# Side-chain swaps in a minibinder against Neuromedin U

The surface covered by this binder combined loops rich in arginine and proline with strands bearing a mix of polar, charged and hydrophobic side chains. It belonged to a bacterial protein annotated as Neuromedin U. Nothing was measured here: all structures and effects on binding were computed.

Target sequence: MTAPAFGQASPPSSEANDANNPLTPKITVNFQDQWAPQLYNSNDTTNAFLFRGLIPSAAFGTPQLFRYTLPVTTAPTPTGNTTSIGDLNLIDLFPFKVGHTEVAIGPQLTAPTAGKDETGTGKWQAGLAVIVIAPQKWGLLGTLITWQQSFAGSRRRLDQNNLAFQPLILYNLPRGWYLRSTATWNADLQRGNYAIPVGLGLGKVKLLKSGTTVNVFLEPQWTVSRSGAGQPQFQVFAGVNLQFPMKR

Starting binder, 68 residues: GIDVVLEGNNVVVEVDPDDLDVDHAEPEVKEASYGYDVKVFVYRKDAPEPEVYDVPIYLNGQLLEFLP

Modelled complex:
Amino acid sequence: MTAPAFGQASPPSSEANDANNPLTPKITVNFQDQWAPQLYNSNDTTNAFLFRGLIPSAAFGTPQLFRYTLPVTTAPTPTGNTTSIGDLNLIDLFPFKVGHTEVAIGPQLTAPTAGKDETGTGKWQAGLAVIVIAPQKWGLLGTLITWQQSFAGSRRRLDQNNLAFQPLILYNLPRGWYLRSTATWNADLQRGNYAIPVGLGLGKVKLLKSGTTVNVFLEPQWTVSRSGAGQPQFQVFAGVNLQFPMKR
Amino acid sequence: GIDVVLEGNNVVVEVDPDDLDVDHAEPEVKEASYGYDVKVFVYRKDAPEPEVYDVPIYLNGQLLEFLP
């Protein structure tokens, strides 16, 4: 019987990188929150609690990484805030390597699953996701780019055509600590609006005796440029990511 | 009656056959924390004042961050 080498110690830098690498082929469950206490030109606040995960697969004879996100969104309305589930997002990624650089490309789908009009789009949306990850001895560099456009759903709701760009910079510290800068830039291509936040946060990775990796983080983010309605000026992204060892 | 609704990216005034005296309508669009607050002023023939309809438009459920 061989005990896992990582059961009781802080993970080495390469294992810390695996905990934060969105392309790591392990079953992952994420409980995350994005809280915007400060919006431009408003005293309103927003919040999204995110239930997310990753499921590795080989269903088409090639490696795939299936990602899901279900939000529970608290959104402003003319009469106050309301809370409901939002639109389910699904991404199926096909990973491959170019030298030491990891790349994944795949389709994205959003379903109009929101419980209230105020917490979703009312639209089926489809598009693409591209991830590029360049592992370093000191941490991770990368980017995530997504695009989706509405193709069906309620004709009483706005058409959607959205682009997102998420630069990823993670810097590893001793004993499983790390710094992160991962704010996502969003562009509404239908209306020409955008927001460009920049963040700086802190996290900690711990490898449990079970082989489960626990990753906790908090990242304040500040918008440095924006156009359009309802854009956050300041927000906090925080969460717990659980990454499970693969059996067989 | 008159319904003022969003269709795609357009605000549309839907008029019952009994309301054939509608002349025109004018929108007023303001930004809001949830998206847009639209008022539509509907003018009837020979009426001195428009009818005002509020049409809140929601963008709240937009693109999620893709994070590890």

At the start, the binder's first strand lay along target R155 to L158, its Y34 and Y58 gathered around target P78, and its tail reached across the target's strands. Each round was compared with the parent, the best design up to that point.

## Round 1: L59M + L67V

L59M + L67V yielded a binder predicted to grip the target about as firmly as the parent, which was kept. At loop position 59, methionine rested on target L158 and R191 just as leucine had. In the tail, the shorter valine exchanged packing on target Q166 for glancing contacts. Both swaps conserved hydrophobic character, perhaps explaining the tolerance.

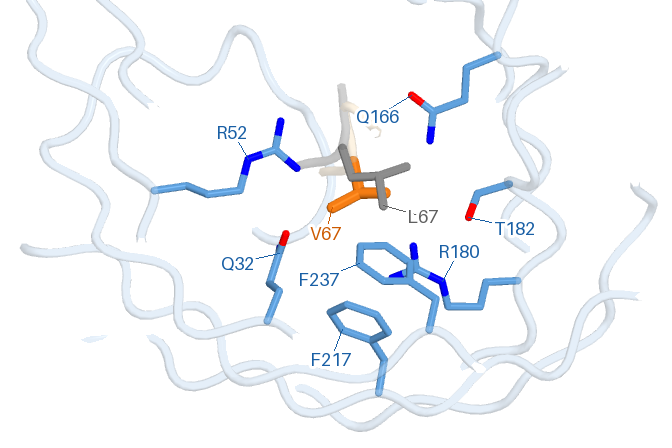
L67V, with the old side chain gray, the new one orange, and target residues including R52, Q166 and F237 blue. Here and below, any dashes link polar atoms that lie close in one sampled model; a bond that most other predictions lack is treated as absent in the text.

## Round 2: L6M + F66Q

According to the prediction, L6M + F66Q made the binder better at holding the target, and this became the parent. In the first strand, M6 still touched target L158 and paired its backbone with target R155. In the tail, F66 had leaned on target R67, I91 and L144; glutamine instead hydrogen-bonded to target Q34 and, through its backbone, R67. An amide plausibly suited these partly polar surroundings, though neither swap was tested alone.

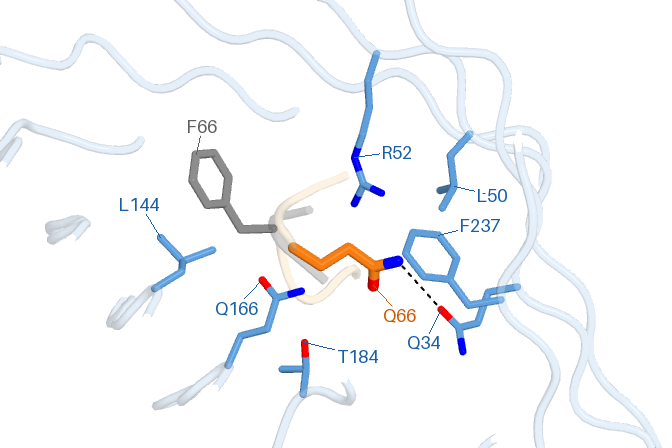
F66Q among target Q34, R52, L144 and F237.

## Round 3: V5H + E65Y

With V5H + E65Y, modelled engagement was severely impaired, and the pair was dropped. The binder's strand residue V5 had packed against target R155, while its helix residue E65 formed salt bridges with target R52 and R67. The variant could not be placed reliably, leaving its contacts unknown.

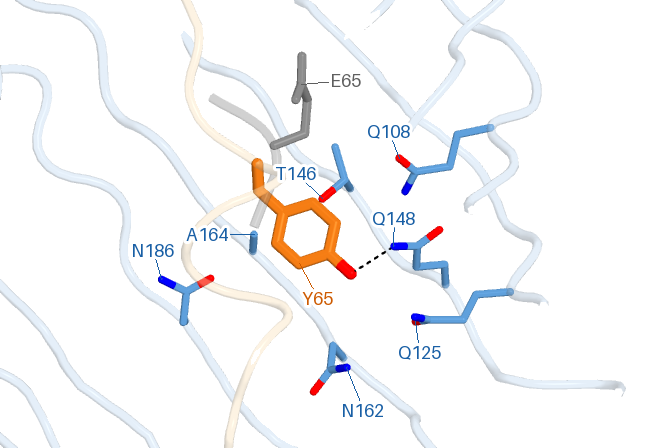
E65Y with target Q108, Q125, T146 and N162.

## Round 4: I57A + G61P

I57A + G61P gave a far looser predicted grip, so the parent stayed. Loop residue 57 still met target L158, with a smaller side chain. Helix residue G61 had grazed the target loop around E118, where proline found no lasting contact. Proline restricts the backbone and may have displaced the neighbouring binder N60, which lost its contacts with target A75 and P76.

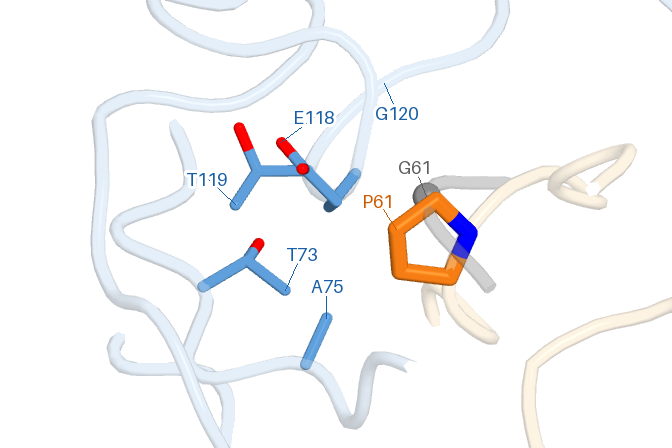
G61P near target A75, E118, T119 and G120.

## Round 5: L59D + E65R

L59D + E65R left the binder about as good at holding the target in the prediction, and was not adopted. The pose shifted. Binder D59 stayed against target L158 but brought its negative charge near target D188. Binder R65 replaced glutamate's salt bridges with hydrogen bonds to target Q160 and N162, so gains and losses may have cancelled.

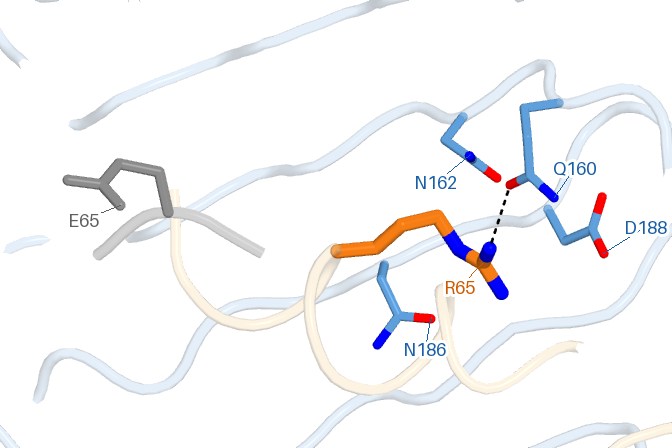
E65R near target Q160, N162 and D188, with the old binder laid onto the new pose.

## Round 6: Y58R + E65W

Engagement was expected to suffer greatly with Y58R + E65W, and both were discarded. No trustworthy pose emerged. The binder's loop residue Y58 had nestled against target T77, P78, D117 and E118. Losing that broad ring, or adding a bulky one in place of E65, could have been responsible.

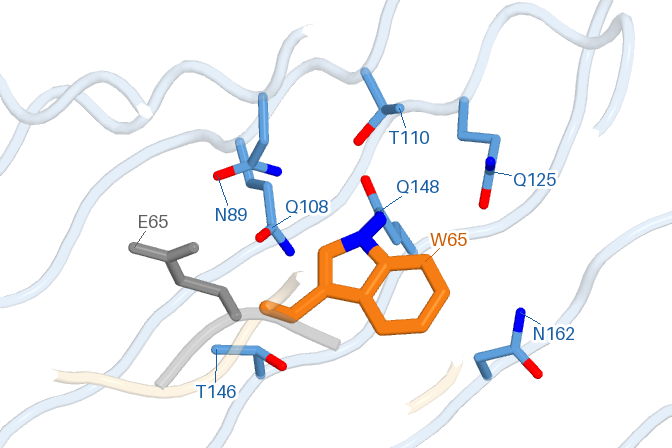
E65W with target N89, Q108, Q125 and T146.

## Round 7: Y34F + G61N

Y34F + G61N produced a computed grip about as firm as the parent's, and the parent remained. In its binder loop, phenylalanine covered target P76, T77 and P78 as tyrosine had, suggesting that the ring mattered more than the hydroxyl. Binder N61 made no stable contact in place of glycine's faint ones.

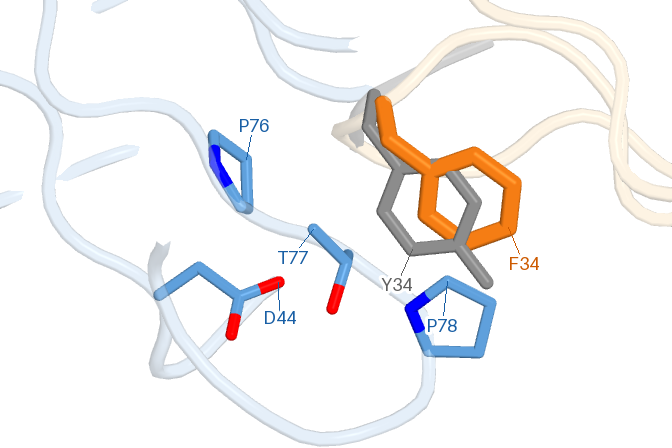
Y34F beside target D44, P76, T77 and P78.

## Round 8: L59N + E65R

By prediction, L59N + E65R improved the binder's hold, and both swaps were carried forward. Binder N59 gave up target R191, kept L158 and added a hydrogen bond to target Q160. Binder R65 lost glutamate's salt bridges and had no steady partner. This variant differed from that of round 5 only at position 59, so asparagine outperformed aspartate there, possibly because a neutral amide avoided repulsion from target D188.

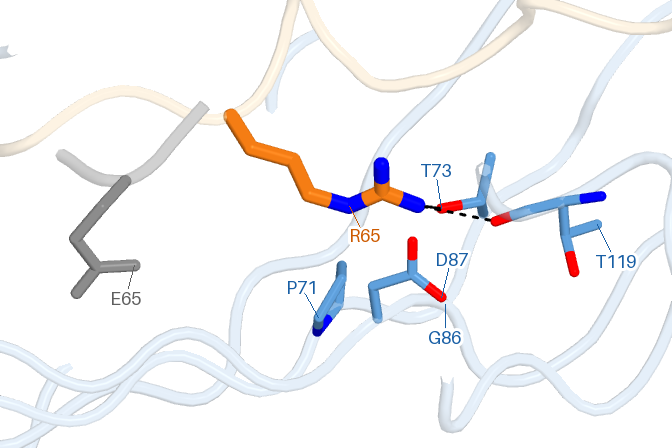
E65R near target P71, T73 and D87, with the old binder laid onto the new pose.

## Round 9: G8N + A32L

Once the binder took on G8N + A32L, its predicted engagement fell sharply, and the pair was rejected. In the binder's loops, G8 had brushed target D159 and Q190, and A32 had brushed target A229. Neither replacement made a steady contact, and packing against target D44 and P78 was lost elsewhere. These modest changes did not readily explain so large a drop.

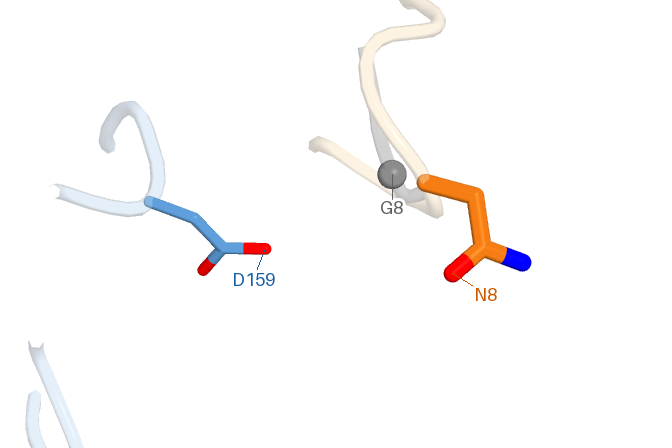
G8N beside target D159.

## Round 10: M6L + Q66L

M6L + Q66L yielded a binder expected to grip less firmly than the parent, which stood. Binder L6 preserved the backbone pairing with target R155. Binder Q66 had touched target T184 and made a backbone hydrogen bond to target R52; leucine settled on target L144 and Q166 instead. Trading polar contact for hydrophobic packing may have contributed.

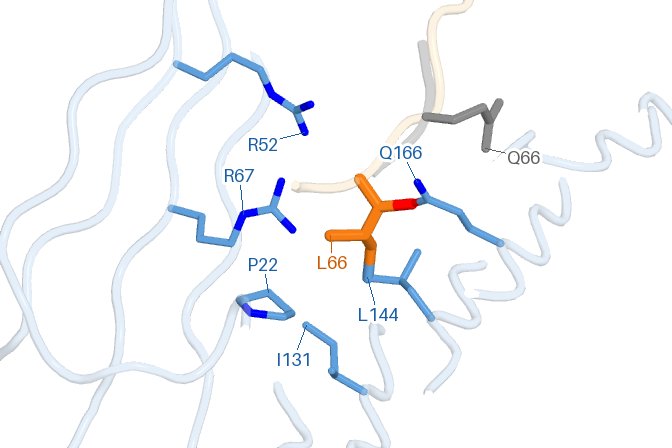
Q66L near target R52, L144 and Q166, with the old binder laid onto the new pose.

## Round 11: E14V + P56R

The prediction found E14V + P56R much worse at holding the target, and it was set aside. Valine could not replace the salt bridge from E14, in the binder's second strand, to target R155. Arginine displaced a loop proline that had rested on target P78. Both swaps made the binder more positive, perhaps unhelpful near target arginines, but no dependable pose was available to check this.

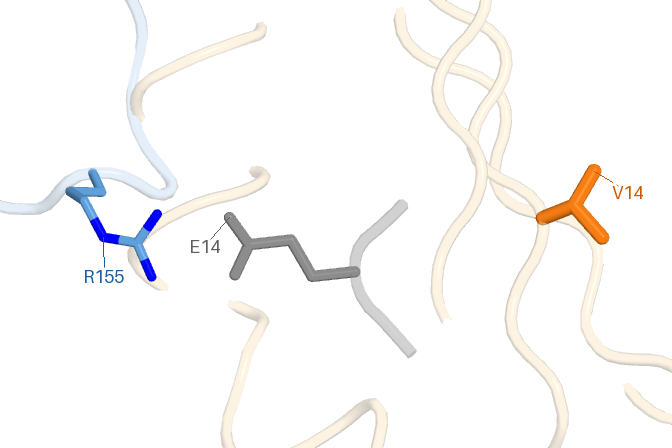
E14V and target R155, with the variant laid onto the parent's pose.

## Round 12: M6I + Q66R

With M6I + Q66R, computed engagement was badly impaired, and neither swap was kept. The binder adopted a different pose, in which I6 lost methionine's contacts with target R155 and L158, and R66 left target R52 to skim L158. A branched side chain at 6 or a positive charge at 66 may have fitted the original site poorly.

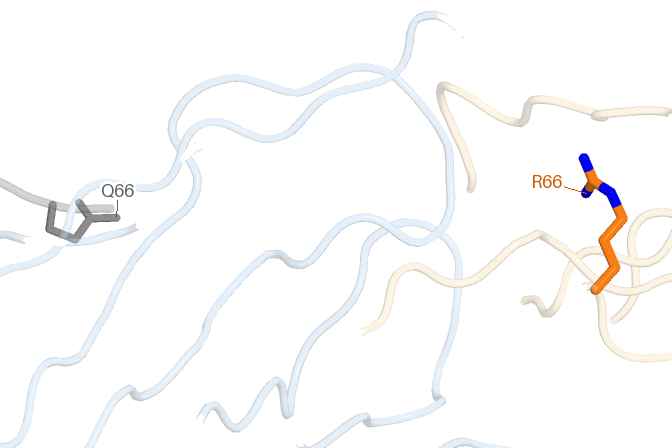
Q66R with the old binder laid onto the new pose and no target residue close enough to draw.

## Round 13: A32T + P68I

A32T + P68I gave a modelled grip much like that of the parent, which was retained. Binder T32, like alanine, only grazed target A229. At the binder's end, isoleucine left proline's spot on target R67 for P22, L144 and L168. Its backbone bonded to target Q166 while that of binder L67 stopped doing so, apparently an even exchange.

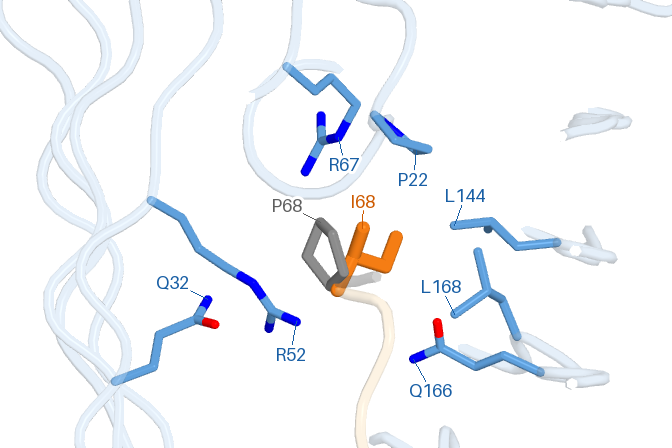
P68I among target P22, R67, L144, Q166 and L168.

## Round 14: N59L + Q66L

N59L + Q66L was predicted to make the binder far worse at holding the target, and was dropped. Binder L59 kept target L158 but could not hydrogen-bond to Q160. Binder L66 retained the backbone bond to target R52 and packed against L144 instead of T184. Round 10 shared Q66L and fell less far, hinting that N59 was worth more than M6.

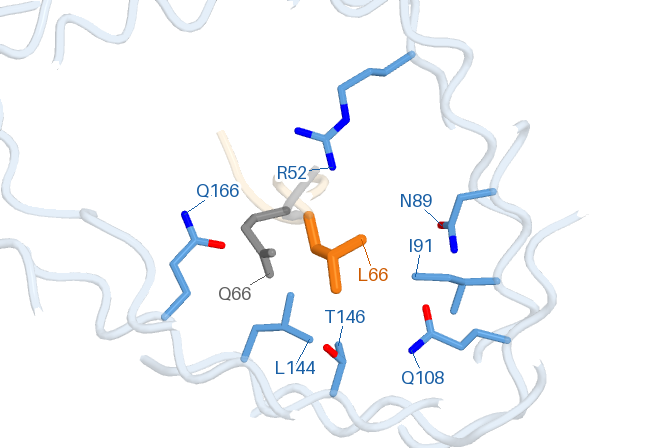
Q66L among target R52, I91, L144 and Q166.

## Round 15: E31I + L64I

Predicted engagement was greatly weakened by E31I + L64I, so the parent continued. The binder's strand residue E31 had lain against target A229, and its helix residue L64 had scarcely reached target Q235. The variant had no reliable placement, and those light contacts did not explain the loss.

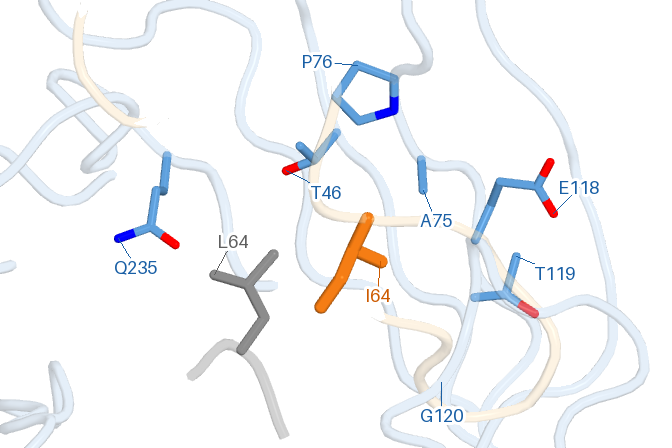
L64I near target T46, E118 and Q235, with the variant laid onto the parent's pose.

## Round 16: V5K + N60K

V5K + N60K yielded a binder computed to grip far less firmly, and it was discarded. The binder's loop residue N60 had touched target A75 and hydrogen-bonded to the backbones of target P76 and E118; lysine merely brushed target T121. As the pose shifted, binder position 5 moved from target R155 to R156, and hydrogen bonds to target R155 and Q190 disappeared. A long, charged lysine probably could not mimic asparagine's compact amide.

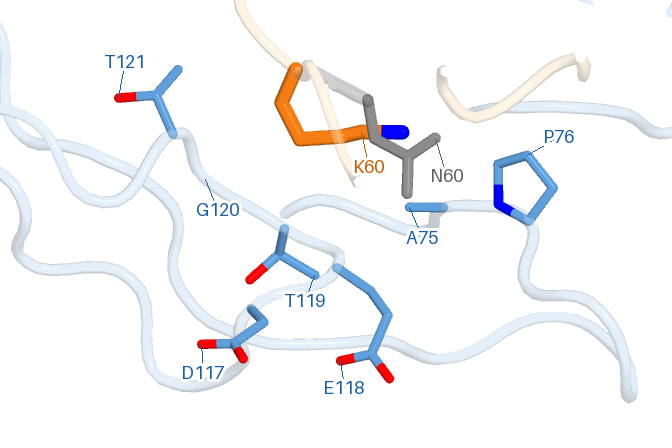
N60K beside target A75, P76, E118 and T121.

## Round 17: Y36L + P68Q

According to the prediction, Y36L + P68Q made the binder better at holding the target, and it became the parent. In the fourth strand, L36 kept tyrosine's contact with target L158 but released R191. Where P68 had simply rested on target R67, glutamine hydrogen-bonded to it, touched target P22, and bonded through its backbone to target Q166 and R180. A flexible, polar end may have suited this patch, though the swaps were not separated.

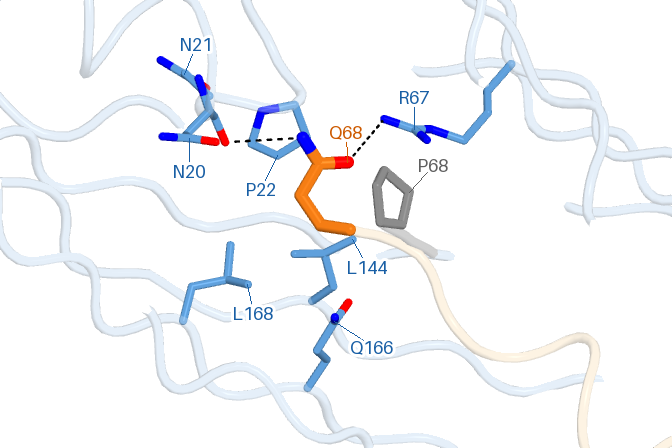
P68Q among target P22, R67, L144 and Q166.

## Round 18: N59K + N60A

With N59K + N60A, engagement was expected to be severely impaired, and the parent was kept. These swaps removed the loop amides that had bonded to target Q160 and the backbone of target E118. No credible pose remained, but the result agreed with rounds 14 and 16, each of which removed one of these asparagines.

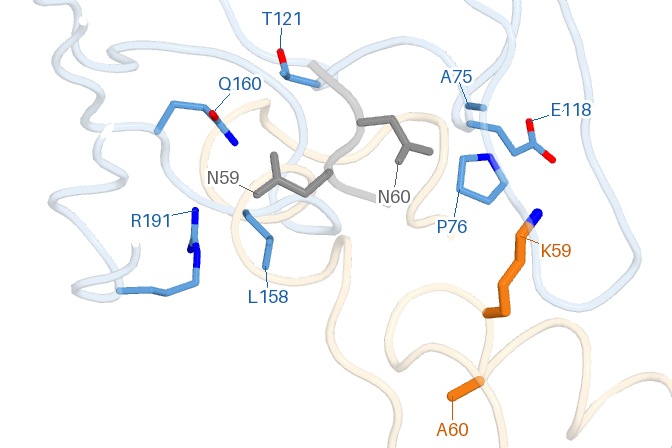
N59K + N60A near target A75, E118, L158 and Q160, with the variant laid onto the parent's pose.

## L6M + Y36L + L59N + E65R + F66Q + P68Q

The best design came from round 17 and also carried the swaps of rounds 2 and 8. It was predicted to hold the target far better than the starting binder, with a confidently modelled interface.

Final binder: GIDVVMEGNNVVVEVDPDDLDVDHAEPEVKEASYGLDVKVFVYRKDAPEPEVYDVPIYNNGQLLRQLQ

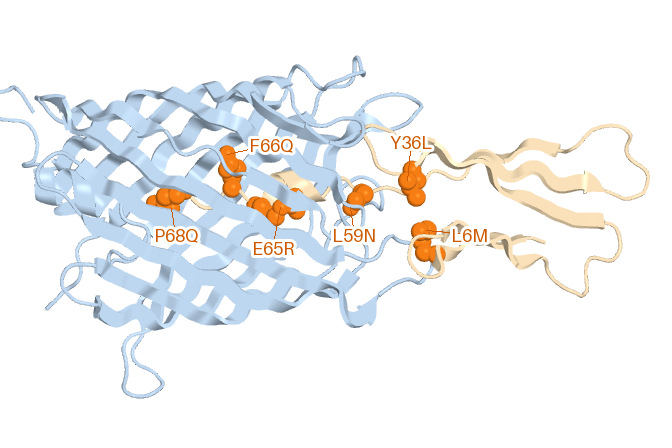
The final complex, with the target pale blue, the binder pale orange, and side chains that differ from the start as orange spheres.

## What this target wants from a binder

Along the target's R155 to L158 loop, the predictions favored backbone pairing by binder M6 with V5 alongside, acidic D3 and E14 facing the arginines, and hydrophobic L36 and I57 against target L158. Around target P76 to P78, they favored aromatic rings at binder positions 34 and 58 and proline at 56.

They also favored neutral amides on the binder: N59 for target Q160, N60 for the backbone of target E118, and Q66 and Q68 near target R52 and R67, flanking a hydrophobic residue at binder position 67. The salt bridges of binder E65 appeared dispensable.

Since swaps came in pairs, the warnings are tentative. The predictions disfavored binders carrying large aromatics at 65, proline at 61, leucine at 66, or new positive charges at 5, 56, 58, 59, 60 or 66. Even lightly engaged positions, such as 8, 31 and 64, could not be assumed free to change.